The nanobody covered a largely helical patch on a KilA-N DNA-binding domain-containing protein from Rhodobacterales. The patch included the last helix and end of the chain, along with a histidine-bearing loop and the helices flanking it.

Target sequence: MSAAKFGRSVGLRDHGGFIALIEAGHVSAIRQKNPKTGRQQYWLSEEEIASFHGRFVTLTTLSNETGHHRNTLKSLLEASRVARFSQDDRDFGANFLREEAIAALQ

Starting nanobody: QVQLVESGGGSVQPGGSLRLSCVVSGYTGNPIMGGWFRQVPGKGLEWVSGILLRTRGAYYADSVKGRFTISQDNAKNTVYLQMNSLKPEDTAMYYCAALVAESSSNTLRRYWGKGTQVTVSS

Backbone model:
Amino acid sequence: MSAAKFGRSVGLRDHGGFIALIEAGHVSAIRQKNPKTGRQQYWLSEEEIASFHGRFVTLTTLSNETGHHRNTLKSLLEASRVARFSQDDRDFGANFLREEAIAALQ
Amino acid sequence: QVQLVESGGGSVQPGGSLRLSCVVSGYTGNPIMGGWFRQVPGKGLEWVSGILLRTRGAYYADSVKGRFTISQDNAKNTVYLQMNSLKPEDTAMYYCAALVAESSSNTLRRYWGKGTQVTVSS
Repeated sequence: MSAAKFGRSVGLRDHGGFIALIEAGHVSAIRQKNPKTGRQQYWLSEEEIASFHGRFVTLTTLSNETGHHRNTLKSLLEASRVARFSQDDRDFGANFLREEAIAALQ
Repeated sequence: QVQLVESGGGSVQPGGSLRLSCVVSGYTGNPIMGGWFRQVPGKGLEWVSGILLRTRGAYYADSVKGRFTISQDNAKNTVYLQMNSLKPEDTAMYYCAALVAESSSNTLRRYWGKGTQVTVSS
């Protein structure tokens, strides 16, 4: 699956979001040139997709996993002081470490 | 009103097994997560295990990983904790907990059972 398609499916923007996670080394992906467009693309195997879900949740995936509204979940995470996953004062959108987000639900 | 009723506690020897049950009733909202906590007298409440009720995603404290298994039966509104290879350190009062999204306000609220005693001793 292309990284751009996967990132949008979990509610992260392409630029400054899921692609930035890959380029920062937090998500493994295969880099290939698209023979039709000439653009560099990232591709995810099923194992790399599973690894993402094992380490992270987004507000979109957490809403799906709980069956509950993302704004209420956002407020819960904020009240529990669970911050967006970040590196060097940069976050990657509404993306969180899974262990921290699940702990806020306990 | 929401009620959680635990059962299955008791006394066992080290290495033994117990299965705790928690029947959840009376909710008018959407139950999000079921879980188990425990308390040793004179100590704080310790989280043991949790399960996301929609997806059955199960989570465990490091002290119980590989020995305890959380599960659910949606038809019976019941959450289970299978406890294997029990140790004296597992002796505690075990409390069932549920996180529920209230239908009227969509507010998340936690509910607790009264607890069931687990004692592991020679």

Numbering runs sequentially along each chain, without an antibody numbering scheme. All structures and shifts in binding were computed, and none was checked by experiment. Each trial changed the nanobody and was compared with the incumbent, the best design up to that point.

## Trial 1: position 101

Ala101→Leu came out behind in the prediction. This CDR3 alanine had rested against the target's His68, and the variant could not be placed reliably. A larger side chain may not have fitted beside the histidine ring.

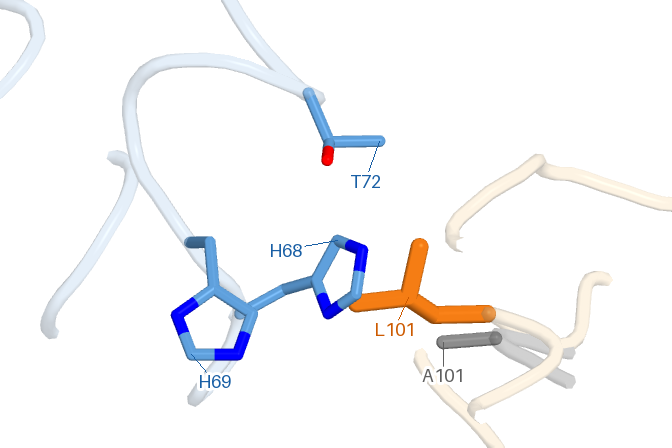
Ala101→Leu overlaid on the earlier pose near His68, His69 and Thr72, with the old side chain gray, the new one orange and target residues blue. In every panel, a dashed line is a polar contact in that particular model; the text follows the consensus of the predictions, so the two can differ.

## Trial 2: position 50

Gly50→Asn was predicted to diminish binding. The CDR2 glycine had only grazed the target's Gln106, and asparagine left the binding mode uncertain. Perhaps the spot had little room for a side chain.

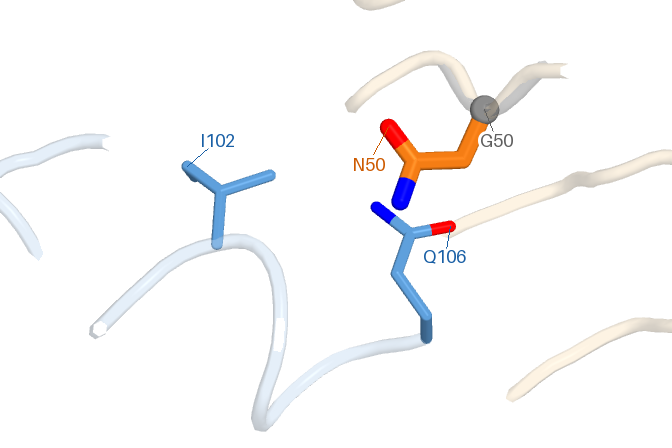
Gly50→Asn overlaid on the earlier pose, beside the target's Ile102 and Gln106.

## Trial 3: position 106

With Asn106→Asp, the design came out ahead in the prediction and became the incumbent. The CDR3 asparagine had merely brushed the target's His68, His69 and Thr72. Aspartate hydrogen-bonded to His68 and Thr72, bonded to Thr72 through its backbone too, and lay against His69 and Thr72. A carboxylate is a strong acceptor, which plausibly suited these histidine and hydroxyl donors.

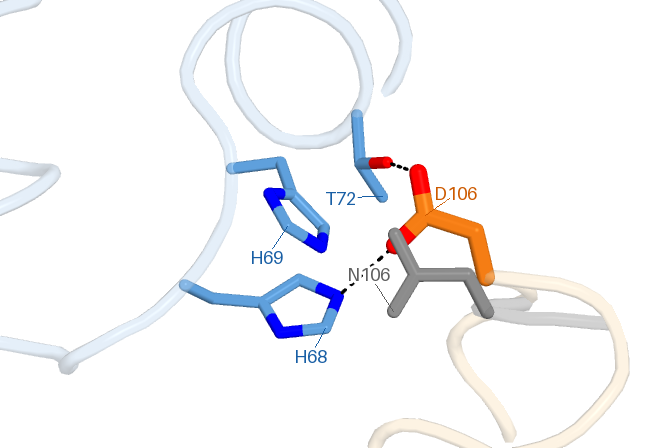
Asn106→Asp with the target's His68, His69 and Thr72.

## Trial 4: position 52

Leu52→Phe came out far behind in the prediction. The CDR2 leucine had leaned on the target's Ile102, while the variant had no dependable placement. The contacts did not explain why.

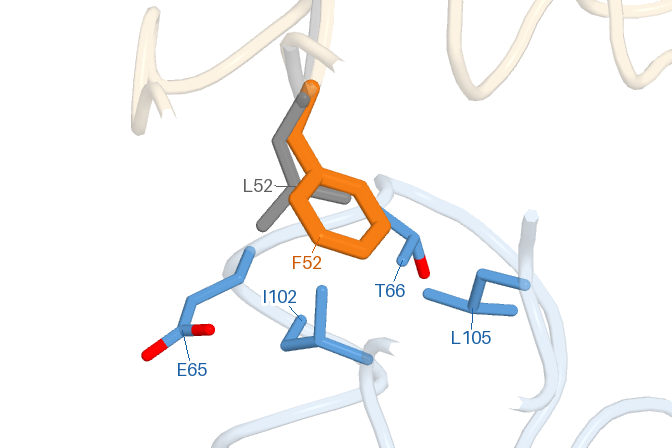
Leu52→Phe overlaid on the earlier pose, near the target's Glu65, Thr66, Ile102 and Leu105.

## Trial 5: positions 32, 52 and 101

Ile32→Val + Leu52→Phe + Ala101→Ser was predicted to boost binding greatly, and all three changes were carried forward. Phe52 kept the target's Ile102 and also reached Leu62, Glu65 and Thr66, bridging two helices. Val32 in CDR1 retained Thr66 and His68, while Ser101 drew back from His68.

Framework Phe37 gained the target's Ala103, and Trp47 gained Glu99 and Ile102, although Asp106 and Arg110 each gave up a hydrogen bond and Arg54 lost Thr66. Since phenylalanine alone had fared badly, the accompanying changes may have let the nanobody settle so that the ring fitted.

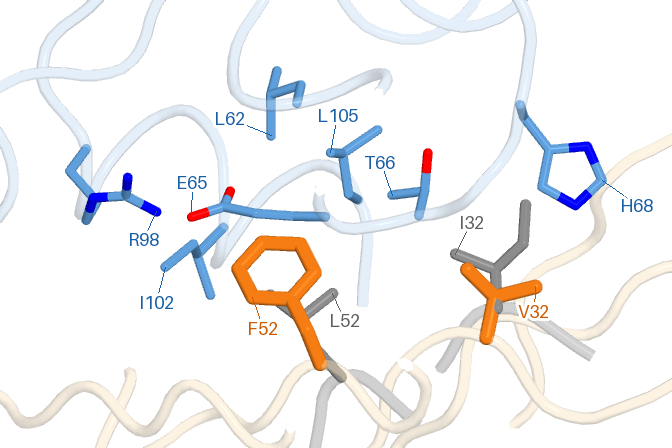
Leu52→Phe and Ile32→Val among the target's Leu62, Glu65, Thr66, His68 and Ile102.

## Trial 6: position 52

Phe52→Tyr was predicted to diminish binding sharply. The ring had sat among the target's Leu62, Glu65, Thr66 and Ile102, and adding a hydroxyl left no trustworthy complex. That polar tip may have been crowded or buried without a partner.

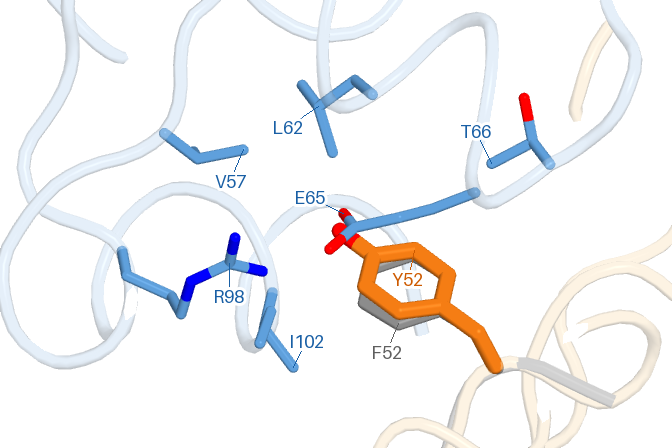
Phe52→Tyr overlaid on the earlier pose, among the target's Leu62, Glu65, Thr66 and Ile102.

## Trial 7: positions 33, 52 and 110

Met33→Phe + Phe52→Tyr + Arg110→Leu landed far behind in the prediction. Met33 had touched the target's Ile102 and Leu105, and Arg110 had hydrogen-bonded to the Ala104 backbone, which a leucine side chain cannot do. No reliable arrangement emerged. Tyr52 had already done comparable harm alone, so the other changes could not be judged.

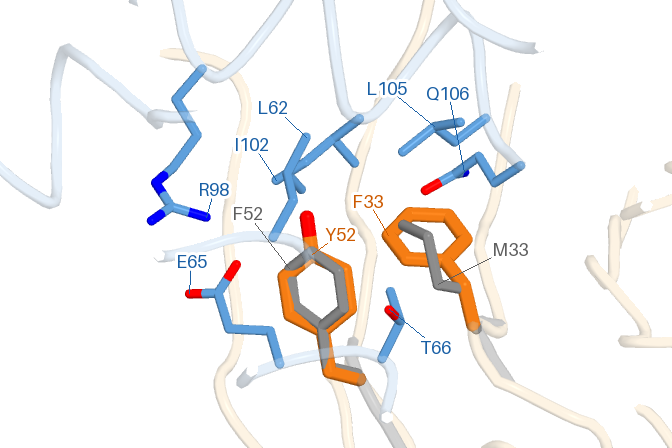
Phe52→Tyr and Met33→Phe overlaid on the earlier pose, near the target's Leu62, Ile102, Leu105 and Gln106.

## Trial 8: positions 32, 55 and 101

For Val32→Ile + Thr55→Gly + Ser101→Ala, the prediction was greatly diminished binding. The model could not settle on a complex. These changes removed the side chain that met the target's Glu65 and restored the starting residues near Thr66 and His68. The result echoed trial 4, where Phe52 also accompanied Ile32 and Ala101, though Gly55 may have contributed.

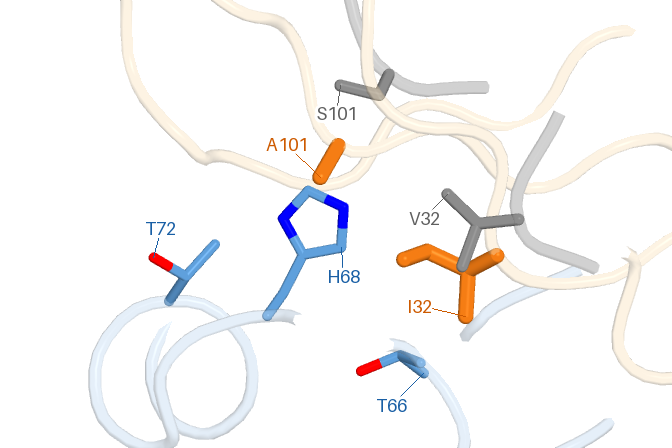
Val32→Ile and Ser101→Ala overlaid on the earlier pose, near the target's Thr66, His68 and Thr72.

## Trial 9: position 34

Gly34→Leu came out behind in the prediction. Like the CDR1 glycine, leucine only skimmed the target's Gln106, so its bulk bought little contact. Elsewhere, Val32 lost His68, while Ser101 and Asp106 gained hydrogen bonds to His68 and Thr72, respectively. These mixed shifts did not clearly account for the decline.

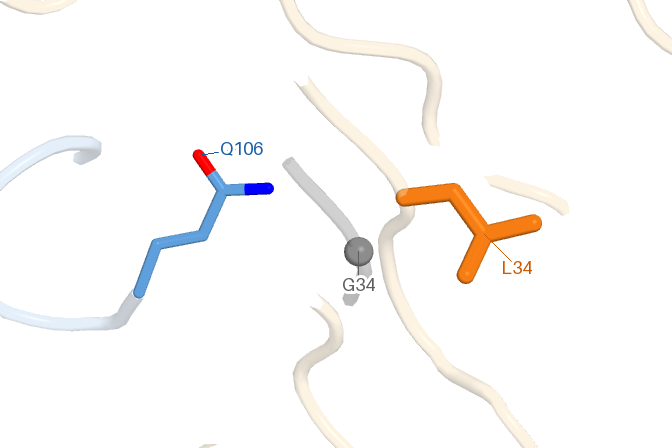
Gly34→Leu beside the target's Gln106.

## Trial 10: position 33

Met33→Leu was predicted to boost binding and joined the incumbent. Leucine kept methionine's contacts with the target's Ile102 and Leu105 and added Gln106. Arg110 now hydrogen-bonded to the backbones of Ala103 and Gln106, though Leu108 lost Thr72. The branched, less flexible side chain probably fitted the end of this helix more snugly.

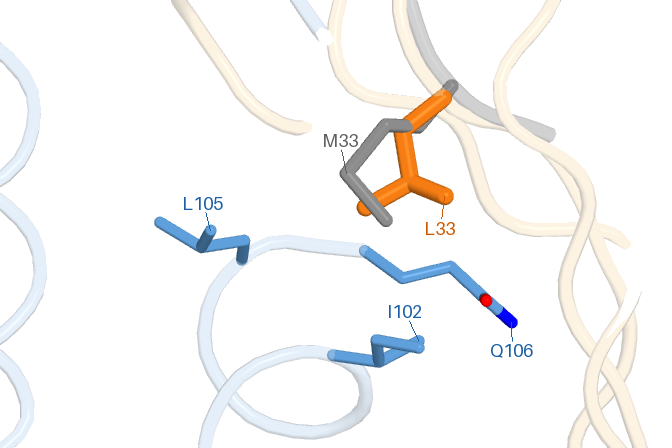
Met33→Leu against the target's Ile102, Leu105 and Gln106.

## Trial 11: position 110

Arg110→Tyr fell far behind in the prediction, with no convincing placement. The CDR3 arginine had lain along the target's Leu105 and Gln106 while bonding to the backbone of Ala103 and Gln106. Helix ends like this expose carbonyl oxygens that suit a positive hydrogen-bond donor, and tyrosine presumably could not fill that role.

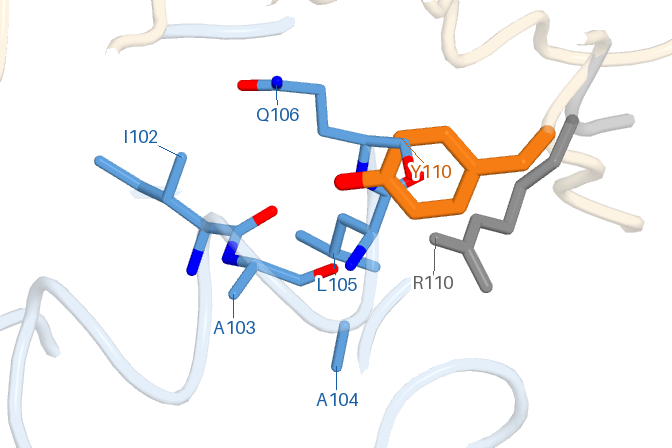
Arg110→Tyr overlaid on the earlier pose, beside target residues Ile102 through Gln106.

## Trial 12: positions 30, 52 and 57

Asn30→Ser + Phe52→Leu + Gly57→Glu was predicted to diminish binding substantially. Positions 30 and 57 had no lasting target contact before or after. Leu52 kept the target's Glu65 and Ile102 but lost Leu62 and Thr66. Tyr59 lost its hydrogen bond to Glu65 and Arg110 its bond to Ala103, and new bonds to His69 and Ser80 evidently did not compensate.

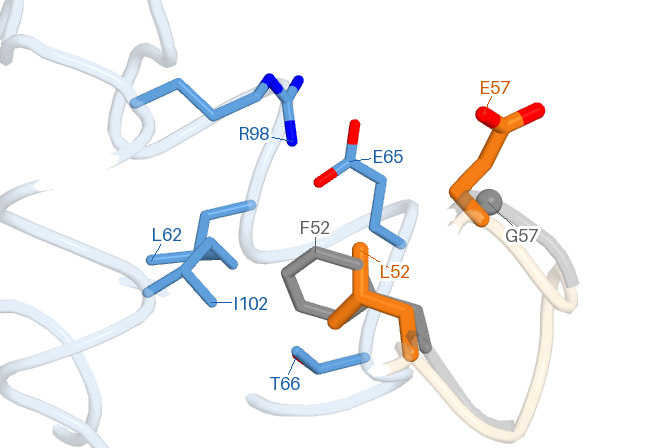
Phe52→Leu and Gly57→Glu near the target's Leu62, Glu65, Thr66, Arg98 and Ile102.

## Trial 13: position 52

On its own, Phe52→Leu came out behind in the prediction. Leucine again missed the target's Leu62 and Thr66, and the same Tyr59 and Arg110 bonds disappeared, although Leu99 gained Leu76 and Leu108 regained Thr72. This suggested that the ring filled the site better in this background. The milder decline also hinted that Ser30, Glu57 or both had added to the loss in trial 12.

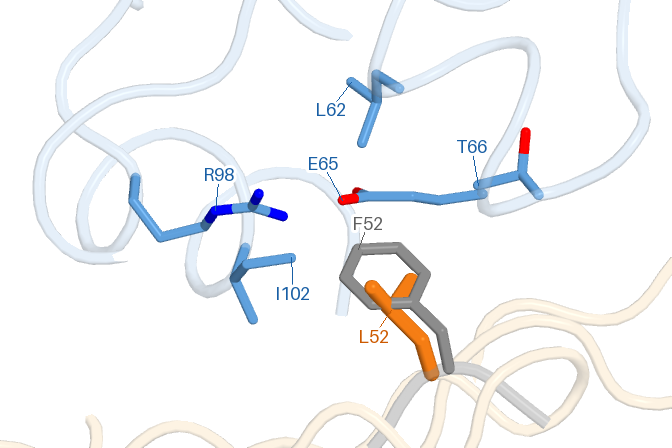
Phe52→Leu among the target's Leu62, Glu65, Thr66, Arg98 and Ile102.

## Trial 14: position 52

Phe52→Asp put the design far behind in the prediction, and its orientation was unresolved. A small, charged group replaced the ring between the target's Leu62 and Ile102. Lost hydrophobic contact and repulsion from Glu65 were both plausible causes.

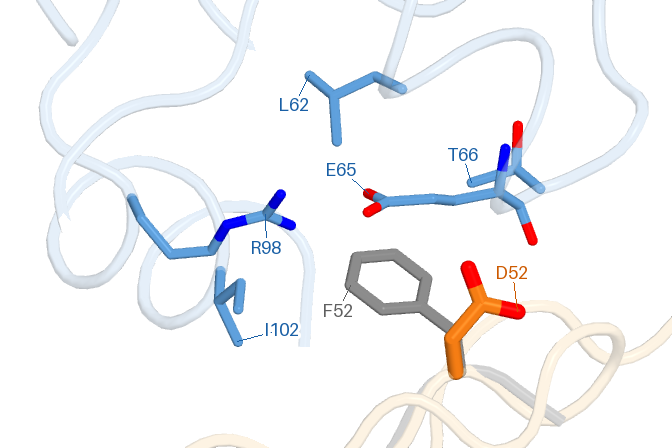
Phe52→Asp overlaid on the earlier pose, near the target's Leu62, Glu65, Thr66 and Ile102.

## Trial 15: position 50

Gly50→Gln was predicted to diminish binding markedly. As with asparagine, adding an amide side chain near the target's Gln106 yielded no dependable complex, which supported the idea that this spot was cramped.

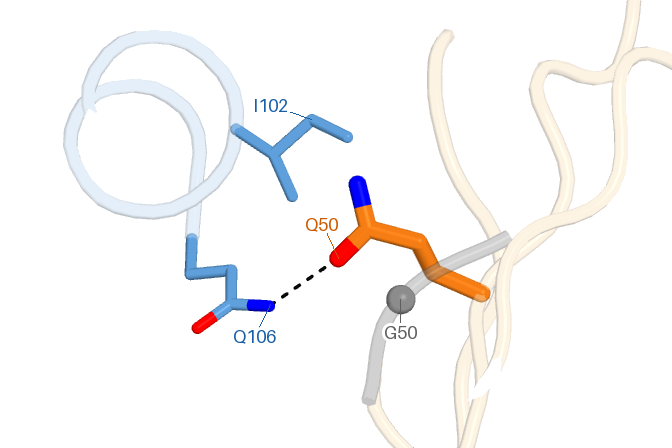
Gly50→Gln near the target's Ile102 and Gln106.

## Trial 16: positions 33, 50 and 59

Leu33→Lys + Gly50→Ser + Tyr59→Thr came out far behind in the prediction and could not be positioned with confidence. The changes put a charge where leucine had met the target's Ile102 and Leu105, added bulk near Gln106, and removed a ring lying against Arg98 and Ile102. Any of these could have been responsible.

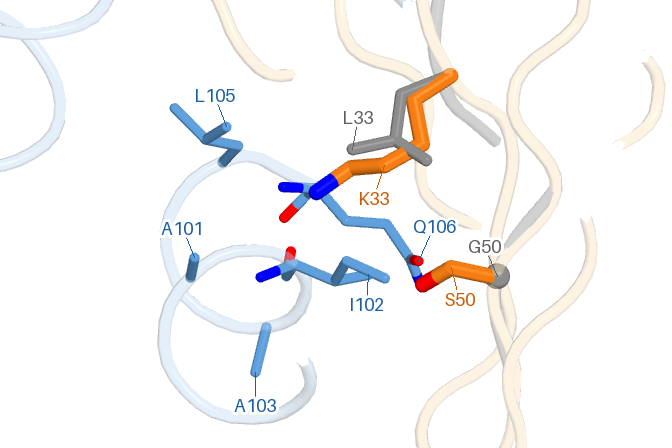
Leu33→Lys and Gly50→Ser overlaid on the earlier pose, near the target's Ile102, Leu105 and Gln106.

## Trial 17: position 55

Thr55→Arg was predicted to diminish binding severely. The CDR2 threonine had rested on the target's Glu65, so arginine offered a possible salt bridge, yet no credible complex formed. Its length may have been hard to accommodate, but the contacts left this open.

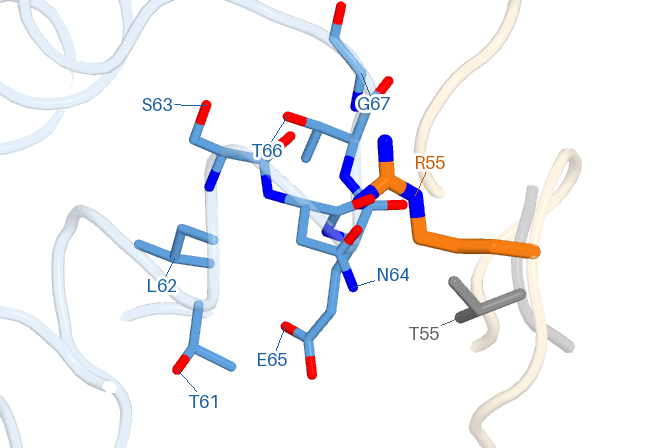
Thr55→Arg overlaid on the earlier pose, beside target residues Thr61 through Gly67.

## Trial 18: position 59

Tyr59→Phe came out about level in the prediction, and the incumbent kept its tyrosine. Phenylalanine preserved contact with the target's Arg98 and Ile102 but gave up the hydrogen bonds to Glu65 and Arg98. The ring therefore seemed to matter more than the hydroxyl at this CDR2 position.

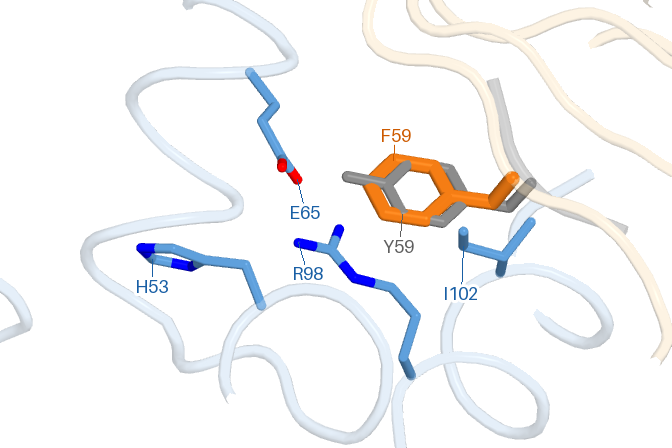
Tyr59→Phe with the target's His53, Glu65, Arg98 and Ile102.

## The resulting design

The best design was that of trial 10, carrying Ile32→Val + Met33→Leu + Leu52→Phe + Ala101→Ser + Asn106→Asp. It came out far ahead of the start in the prediction, with a confidently modelled interface.

Final nanobody: QVQLVESGGGSVQPGGSLRLSCVVSGYTGNPVLGGWFRQVPGKGLEWVSGIFLRTRGAYYADSVKGRFTISQDNAKNTVYLQMNSLKPEDTAMYYCAALVSESSSDTLRRYWGKGTQVTVSS

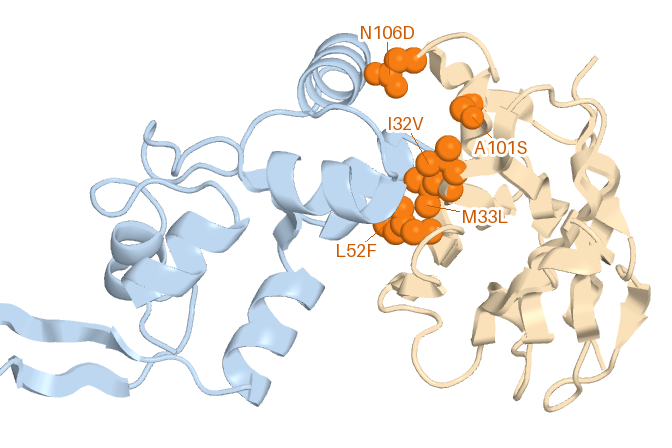
The final complex, with the target pale blue, the nanobody pale orange and side chains that differ from the start as orange spheres.

## What the predictions favored

The predictions favored hydrophobic cover for the target's Ile102 and Leu105, with leucine at nanobody position 33, an aromatic ring at 59, and support from framework Trp47 and CDR3 Leu99. Phenylalanine at 52 extended that cover to Leu62 and Thr66, but helped only in designs that also had Val32 and Ser101.

At the target's chain end, the predictions favored the nanobody's Arg110 bonding to exposed backbone. Near the target's His68 and Thr72 they preferred aspartate to asparagine at nanobody position 106, although its contacts did not persist in the final model.

The changes to avoid were tyrosine or aspartate at 52, tyrosine at 110, arginine at 55, and extra bulk at 34, 50 or 101. Overall, the predictions favored a close nonpolar fit, with small residues kept where space appeared tight.